The site on this nucleotidyltransferase asks a binder to cover two largely hydrophobic surfaces at once: a helix presenting leucines and a methionine among charged residues, and a neighbouring aromatic patch formed by strands, loops and short helical stretches. The binder is a nanobody. Every structure and binding outcome here is predicted by computation, and none is measured.

Target sequence: MKIDELLHEKREKILQIAQKHGAYNVRIFDLGVQDKPQLDEEVDFLVNLEPERSLLDQGGLLMELRDLLGCEVYVFTEAGLQEDYRDRVLKEAIPV

Starting nanobody: QVQLVESGGGLVQAGGSLRLSCTASGYTKSLKIYAWYRQAPGKERELVAAISTSGSTKYADSVKGRFTISRDNTKNTVSLQMDSLKPEDTAVYYCNAFNLYNGPGDQKIFWGQGTQVTVSS

Modelled complex:
Amino acid sequence: MKIDELLHEKREKILQIAQKHGAYNVRIFDLGVQDKPQLDEEVDFLVNLEPERSLLDQGGLLMELRDLLGCEVYVFTEAGLQEDYRDRVLKEAIPV
Amino acid sequence: QVQLVESGGGLVQAGGSLRLSCTASGYTKSLKIYAWYRQAPGKERELVAAISTSGSTKYADSVKGRFTISRDNTKNTVSLQMDSLKPEDTAVYYCNAFNLYNGPGDQKIFWGQGTQVTVSS
């Protein structure tokens, strides 16, 4: 199953898991490593976290999404994006 | 480059106690989260407890009040004190550690080999 089809099939569960951890505005993006993008088995999520949430919520979200999707998953927040790619990620991220 | 070694598992009667320990070695200064997960036969792996390097903790509802996670920075050791054990706590317990940098490729996740905990009735 291709990643975009998997994300579509699991969309409701992705959003439920995100809400459980206080995450909202759930988006995906492709960093676009032009030399060798091998992203069919990787999903990069961009989220916002409610103010009272901690690193443990972000880590728990990452782990549950990996279990749900069965592939490499990374979870990023806007506040923590490194300057080198922050503007591009924010511009290119697409809602789940 | 990071190795996690668990100890302290075993067989115990219901109502008893065990203390699990996990020692991290290698390049550990970047690690921010330590956790214990468990997996019982025929069940999915579940979070038991987590602790951050700042001291924040989180527990599964099923273990609150019975289990305590703690960390010793000087020995790079995370421990899980398990009291009032029940047969449903029977599982393989895994130590987990990682960092959540907000950069691509920075989120490396490490697991221990697992240690069996068996609680007899």

Residues are numbered sequentially along each chain, without an antibody scheme. At the outset, CDR1 and CDR2 lie against target Leu55 and Leu56, the framework meets Met63 and Asp67, and CDR3 stretches from that helix to Tyr74 and Tyr85. Each step mutates the template, meaning the best design so far.

## Step 1: S56D

Predicted binding by the S56D variant surpasses that of the starting design. In CDR2, Ser56 only grazes target Leu56, whereas aspartate settles against it, and binder Leu100 also reaches target Leu62. A leucine offers nothing to a charge, so closer fit is the likelier explanation. Asp56 enters the template.

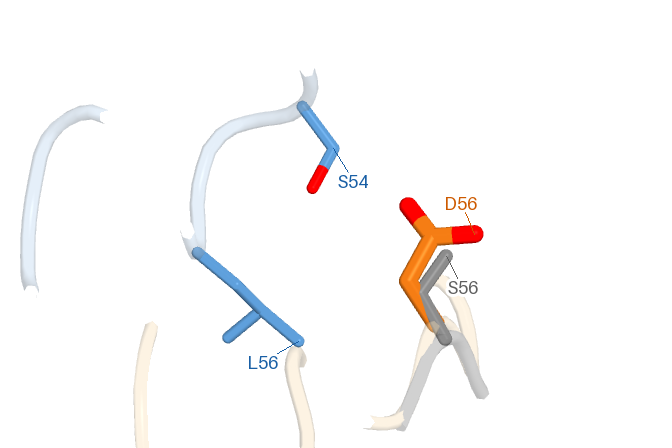
S56D beside target Ser54 and Leu56, with the old side chain gray, the new one orange and target residues blue. These views use one predicted model apiece and draw its polar contacts as dashes; only those that persist from model to model count as bonds in the text.

## Step 2: S52I/N102L

Assessed with S52I/N102L, the binder is predicted to underperform the template badly. In the template, CDR2 Ser52 touches target Leu56 and CDR3 Asn102 touches target Phe76. Greasier side chains might seem to suit such partners, but the variant cannot be placed reliably on the target, so neither mutation can be singled out. Both are dropped.

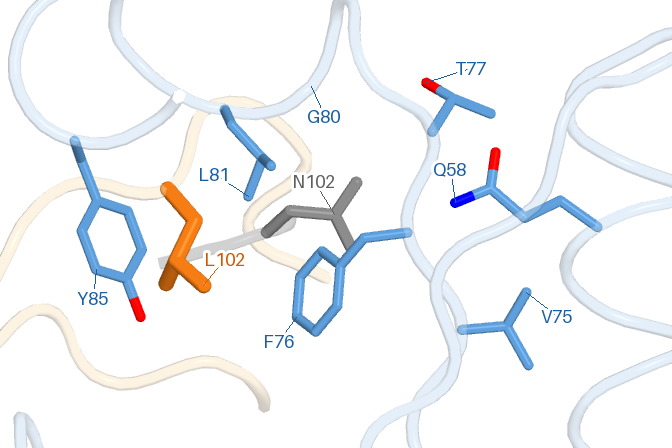
N102L among target Phe76, Thr77, Gly80 and Leu81.

## Step 3: D56N/D106Y

Against the template, D56N/D106Y likely loses on predicted binding. Asn56 keeps the contact with target Leu56, while CDR3 position 106 trades a glancing approach to target Tyr74 for one to Gln82, leaving the new ring little to lie against. Binder Leu100 also loses target Leu62. The cause could be either mutation, and the template stands.

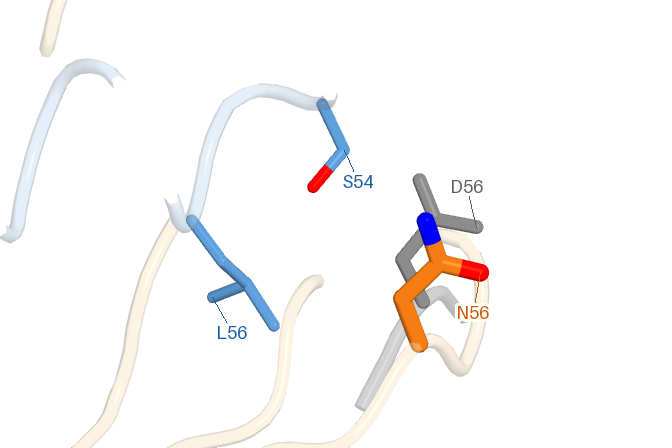
D56N next to target Ser54 and Leu56.

## Step 4: I33V

With I33V in place, the modelled binder appears to underperform the template. This CDR1 residue still contacts target Leu55 and Leu56 after losing a methyl group, but binder Leu100 again slips away from target Leu62. The shorter side chain may seat the nanobody a little differently in this background. The variant is set aside.

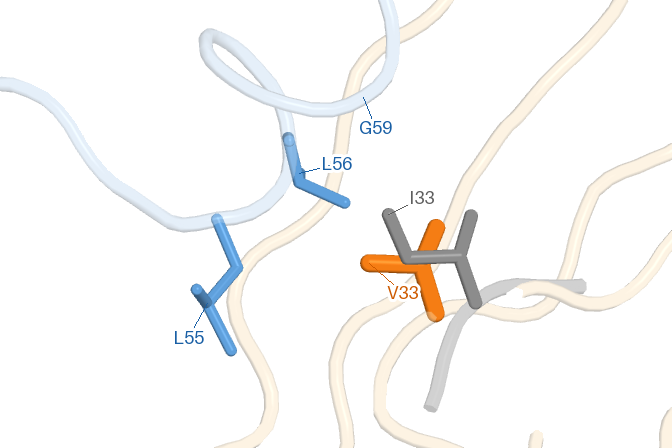
I33V facing target Leu55, Leu56 and Gly59.

## Step 5: L100G/P104E

Once L100G/P104E is introduced, the predicted interaction weakens sharply, and no trustworthy complex emerges. In the template's CDR3, Leu100 covers target Leu55, Gln58, Gly59 and Leu62, and Pro104 rests on target Leu31 and Tyr85. Removing one hydrophobic side chain and replacing the other with a charge plausibly costs two anchors while loosening the loop. Neither mutation is kept.

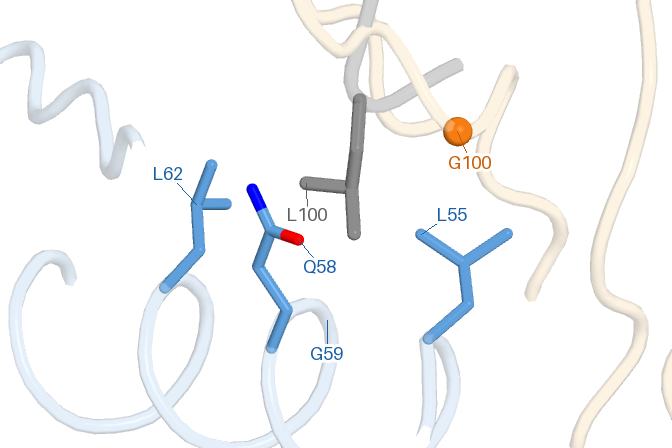
L100G against target Leu55, Gln58, Gly59 and Leu62.

## Step 6: K32N/I33V/F98Q

Computed binding by the K32N/I33V/F98Q variant exceeds the template's. In CDR1, Asn32 sits against target Leu55, which lysine only brushes, and Val33 keeps both target leucines. In CDR3, Gln98 retains target Met63 but gives up Gly59. Binder Gln107 gains target Phe76, while binder Leu100 loses Gly59 and Leu62, so the Leu62 contact is evidently dispensable.

All three mutations go forward. Since I33V alone is unfavourable, its companions presumably offset or accommodate it, though their shares cannot be separated.

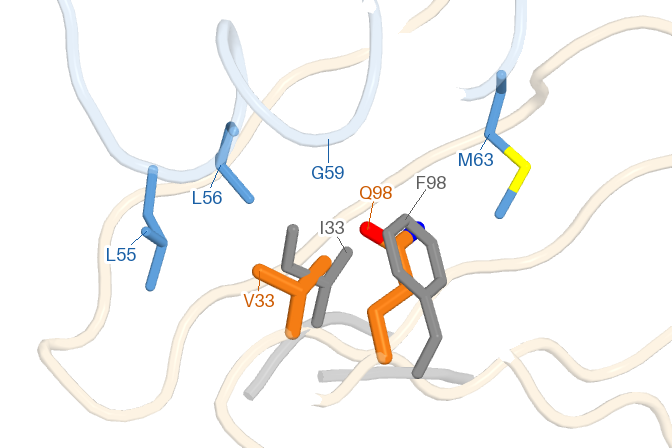
I33V and F98Q along target Leu55, Leu56, Gly59 and Met63.

## Step 7: N102T

Carrying N102T, the binder underperforms the template in the prediction. Asn102 hydrogen-bonds to the backbone of target Thr77 and Gly80. Threonine stays against Gly80 but makes neither bond, and binder Gln98 loses target Met63. The shorter, branched side chain probably lacks the amide's reach and geometry, and Asn102 stays.

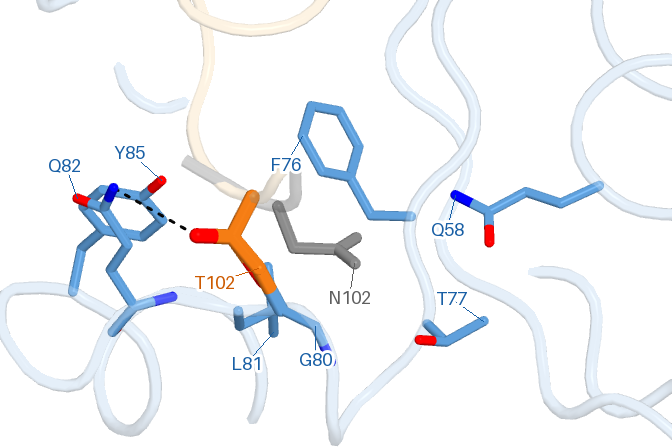
N102T near target Thr77, Gly80 and Gln82.

## Step 8: V33F/P104Q

Against the template, V33F/P104Q is expected to lose heavily on binding. Phe33 keeps target Leu56 but exchanges Leu55 for Gly59. Gln104 makes a backbone hydrogen bond to target Tyr85, yet forfeits proline's close fit with Leu31 and Tyr85. The new bond seems poor compensation for disturbed nonpolar contacts in two loops, and both mutations are discarded.

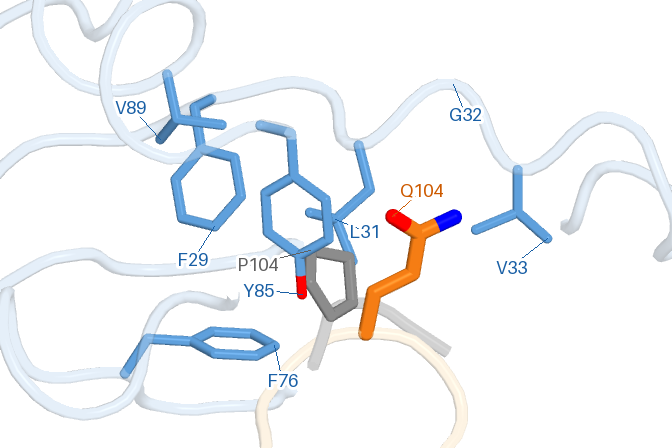
P104Q among target Phe29, Leu31, Phe76 and Tyr85.

## Step 9: P104W/I109Y

With P104W/I109Y in place, the modelled binder appears to fall far short of the template. There, Pro104 meets target Leu31 and Tyr85, and Ile109, late in CDR3, meets target Leu62, Met63 and Arg66. Large aromatics may overfill either spot, but the variant has no dependable bound structure to confirm this. The template is unchanged.

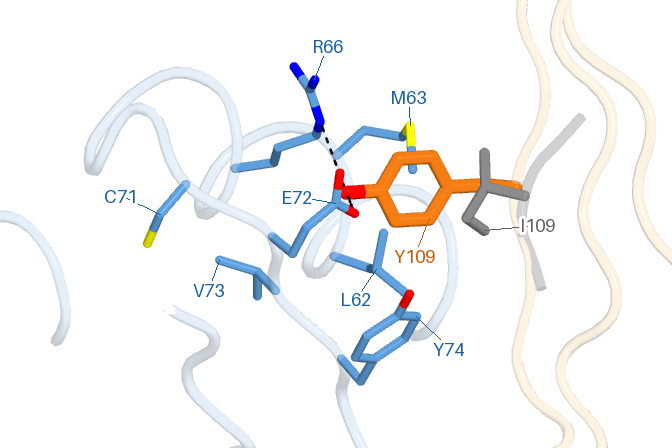
I109Y beside target Leu62, Met63, Arg66 and Tyr74.

## Step 10: N32Y

Once N32Y is introduced, the computed interaction becomes far weaker. Asn32 lies against target Leu55, whereas the tyrosine variant finds no convincing placement. Both a flexible lysine and a compact asparagine allow a complex, so a rigid, bulky ring may be what this position cannot accept. Asn32 is retained.

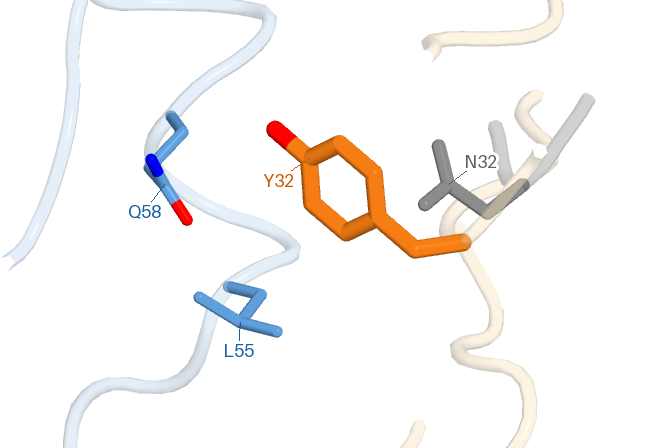
N32Y next to target Leu55 and Gln58.

## Step 11: S54D/G103I

Predicted binding by the S54D/G103I variant surpasses that of the template. CDR3 Gly103 merely skims target Phe76 and Gln82, while isoleucine lays a hydrophobic side chain against Gln82 and the Tyr85 ring. CDR2 position 54 goes from no stable contact to a faint one with target Leu55. The contacts suggest a role for Ile103, but its effect is not isolated, and both mutations join the template.

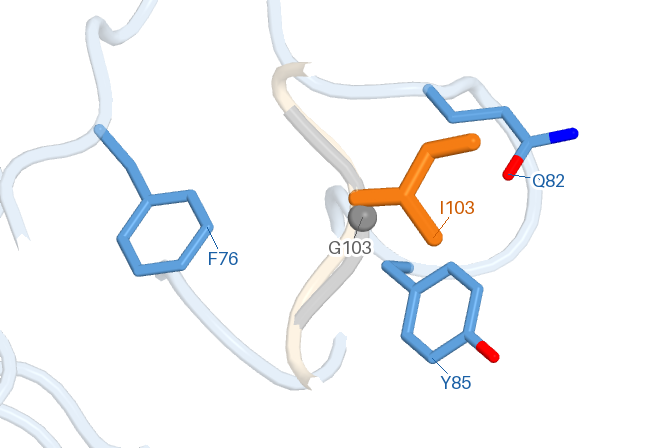
G103I with target Phe76, Gln82 and Tyr85.

## Step 12: Q98S/P104L

Assessed with Q98S/P104L, the binder is predicted to perform far below the template. Ser98 no longer reaches target Met63. Pro104 by now nestles among target Phe29, Leu31, Phe76 and Tyr85, and leucine there loses Leu31. Binder Asp56, Leu100 and Ile103 also part from target Leu56, Gln58 and Tyr85, respectively, which suggests that the whole nanobody shifts. The pair is dropped.

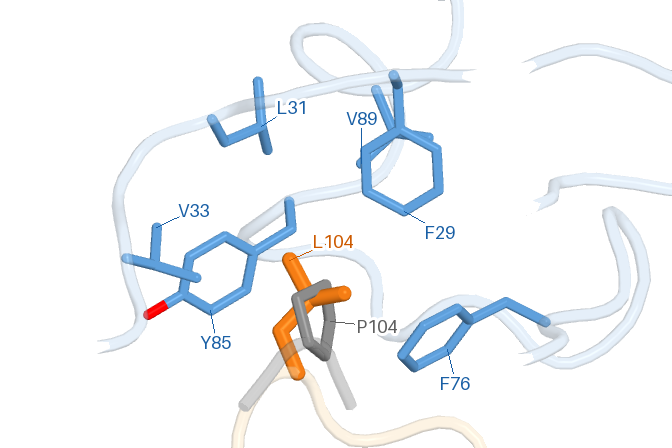
P104L surrounded by target Phe29, Leu31, Phe76 and Tyr85.

## Step 13: Q107V

Against the template, Q107V likely loses on computed binding. Valine preserves this CDR3 position's contacts with target Tyr74 and Phe76, but its side chain cannot hydrogen-bond to the Val75 backbone as glutamine's does. Binder Asn102 also loses target Phe76 and its bonds to Thr77. The amide probably helps register the loop against the strand, and Gln107 stays.

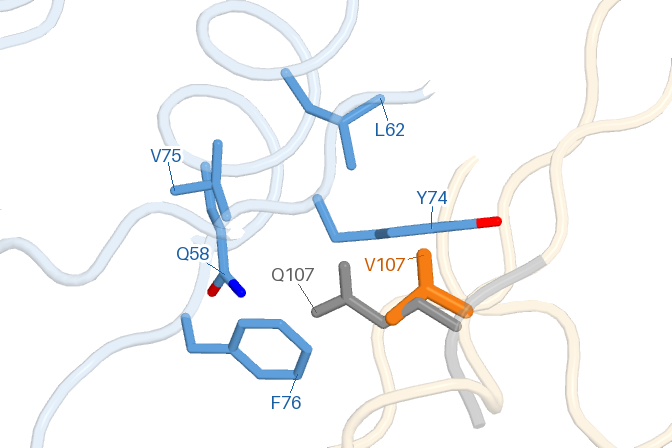
Q107V over target Tyr74, Val75 and Phe76.

## Step 14: Y101S/I109V

With Y101S/I109V in place, the modelled binder appears to outbind the template by a wide margin. The mutated residues' own contacts do not explain it: CDR3 position 101 hardly meets target Phe76 before or after, and Val109 keeps target Met63 and Arg66 but loses Leu62.

Nearby, binder Leu100 regains target Gly59, and binder Asn102 leaves target Phe76 and Thr77 to bond with the Gly80 backbone and lean on Gln82. Smaller side chains may let CDR3 settle more comfortably. Both mutations are carried forward.

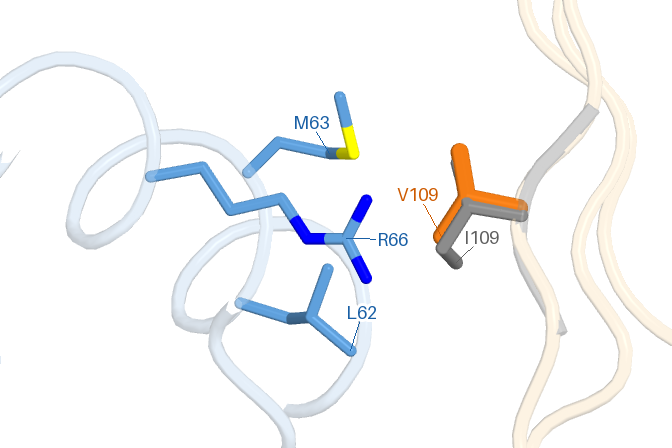
I109V beside target Leu62, Met63 and Arg66.

## Step 15: I51F/D54T

Once I51F/D54T is introduced, the predicted interaction persists essentially unaltered. Both CDR2 positions remain at the fringe, 51 just grazing target Leu56 and 54 target Leu55, which probably explains why added bulk and a lost charge matter so little. The template keeps Ile51 and Asp54.

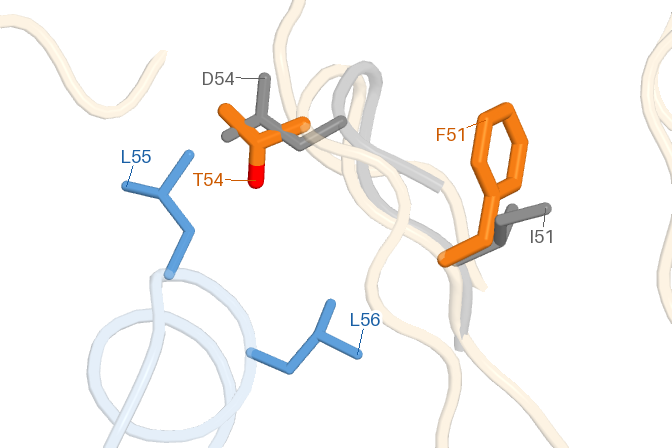
I51F and D54T near target Leu55 and Leu56.

## Step 16: P104I

Computed binding by the P104I variant trails that of the template. Isoleucine holds target Leu31, Phe76 and Tyr85 but misses Phe29. Binder Asn102 swings from target Gln82 back to Phe76 and Thr77, and binder Lys58 loses its salt bridge to target Asp57, although binder Gln98 gains target Gly59. Hydrophobicity alone seems insufficient, so proline's compact ring or backbone restraint likely matters. Pro104 stays.

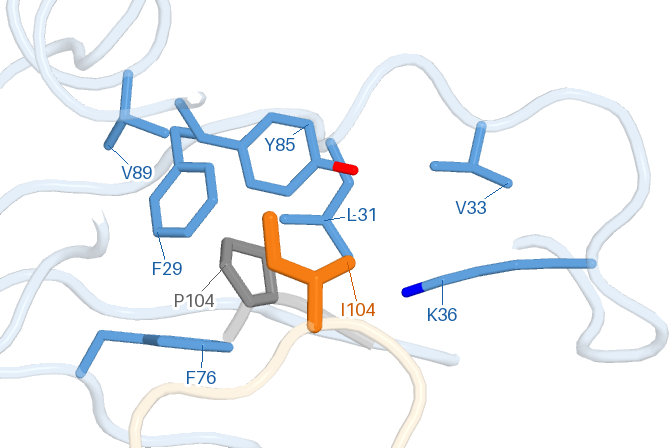
P104I among target Phe29, Leu31, Phe76 and Tyr85.

## Step 17: L100S/P104M

Carrying L100S/P104M, the binder is expected to underperform the template severely. Leu100 spans target Leu55, Gln58 and Gly59, whereas serine scarcely reaches Leu55, and Met104 loses target Tyr85. Binder Asn102 gives up target Leu81 and its bonds to Gly80 and Gln82. CDR3 apparently loosens on both surfaces, despite binder Gln98 gaining target Gly59, and the template stands.

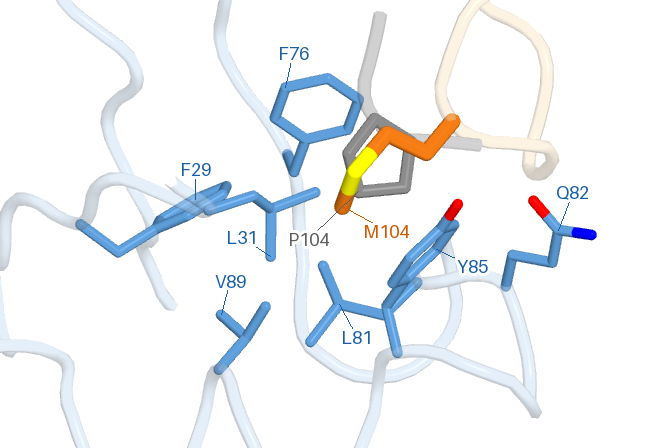
P104M with target Phe29, Leu31, Phe76 and Tyr85.

## The resulting design

The best design carries K32N/I33V/S54D/S56D/F98Q/Y101S/G103I/I109V. It is predicted to bind far better than the starting nanobody, and its interface is modelled with confidence.

Final sequence: QVQLVESGGGLVQAGGSLRLSCTASGYTKSLNVYAWYRQAPGKERELVAAISTDGDTKYADSVKGRFTISRDNTKNTVSLQMDSLKPEDTAVYYCNAQNLSNIPGDQKVFWGQGTQVTVSS

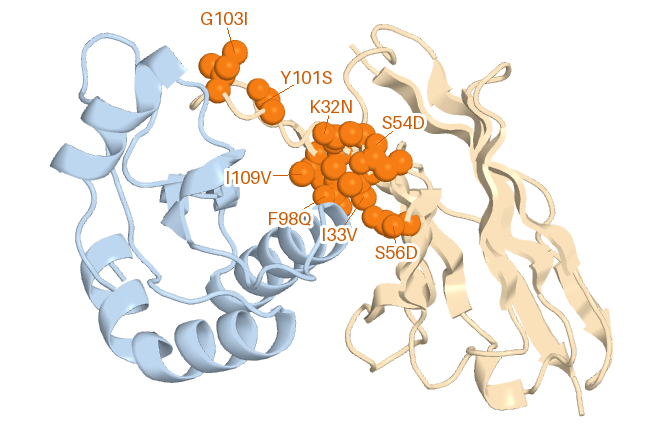
The final complex, with the target pale blue, the binder pale orange and side chains that differ from the start as orange spheres.

## What this target wants

The predictions favor a CDR3 that combines compact hydrophobic side chains with amides that bond to the target's backbone. Binder Leu100 covers the helix, Ile103 lies on target Gln82 and Tyr85, and Pro104 fits among target Phe29, Leu31, Phe76 and Tyr85. Binder Asn102 and Gln107 supply the hydrogen bonds, around target Gly80 and Val75. Single mutations support Asn102, Pro104 and Gln107, while the case for Leu100 and Ile103 rests on paired changes.

Along the helix, modest side chains are favored: binder Asn32, Val33, Ala50, Ser52 and Asp56 around target Leu55 and Leu56, and binder Gln98 and Val109 at target Met63, with Ser101 just off the interface. Framework Tyr37 and Trp111 also cover Met63, and binder Arg45 and Lys58 form salt bridges with target Asp67 and Asp57, though these four are never varied.

The predictions disfavor replacing Pro104, shrinking Leu100, removing the amides at 102 and 107, and placing a large aromatic at 32. Aromatics at 33 and 109 are also suspect, but appear only alongside a loss of Pro104. Hydrophobic as this site is, it seems to reward fit and backbone hydrogen bonding more than added bulk.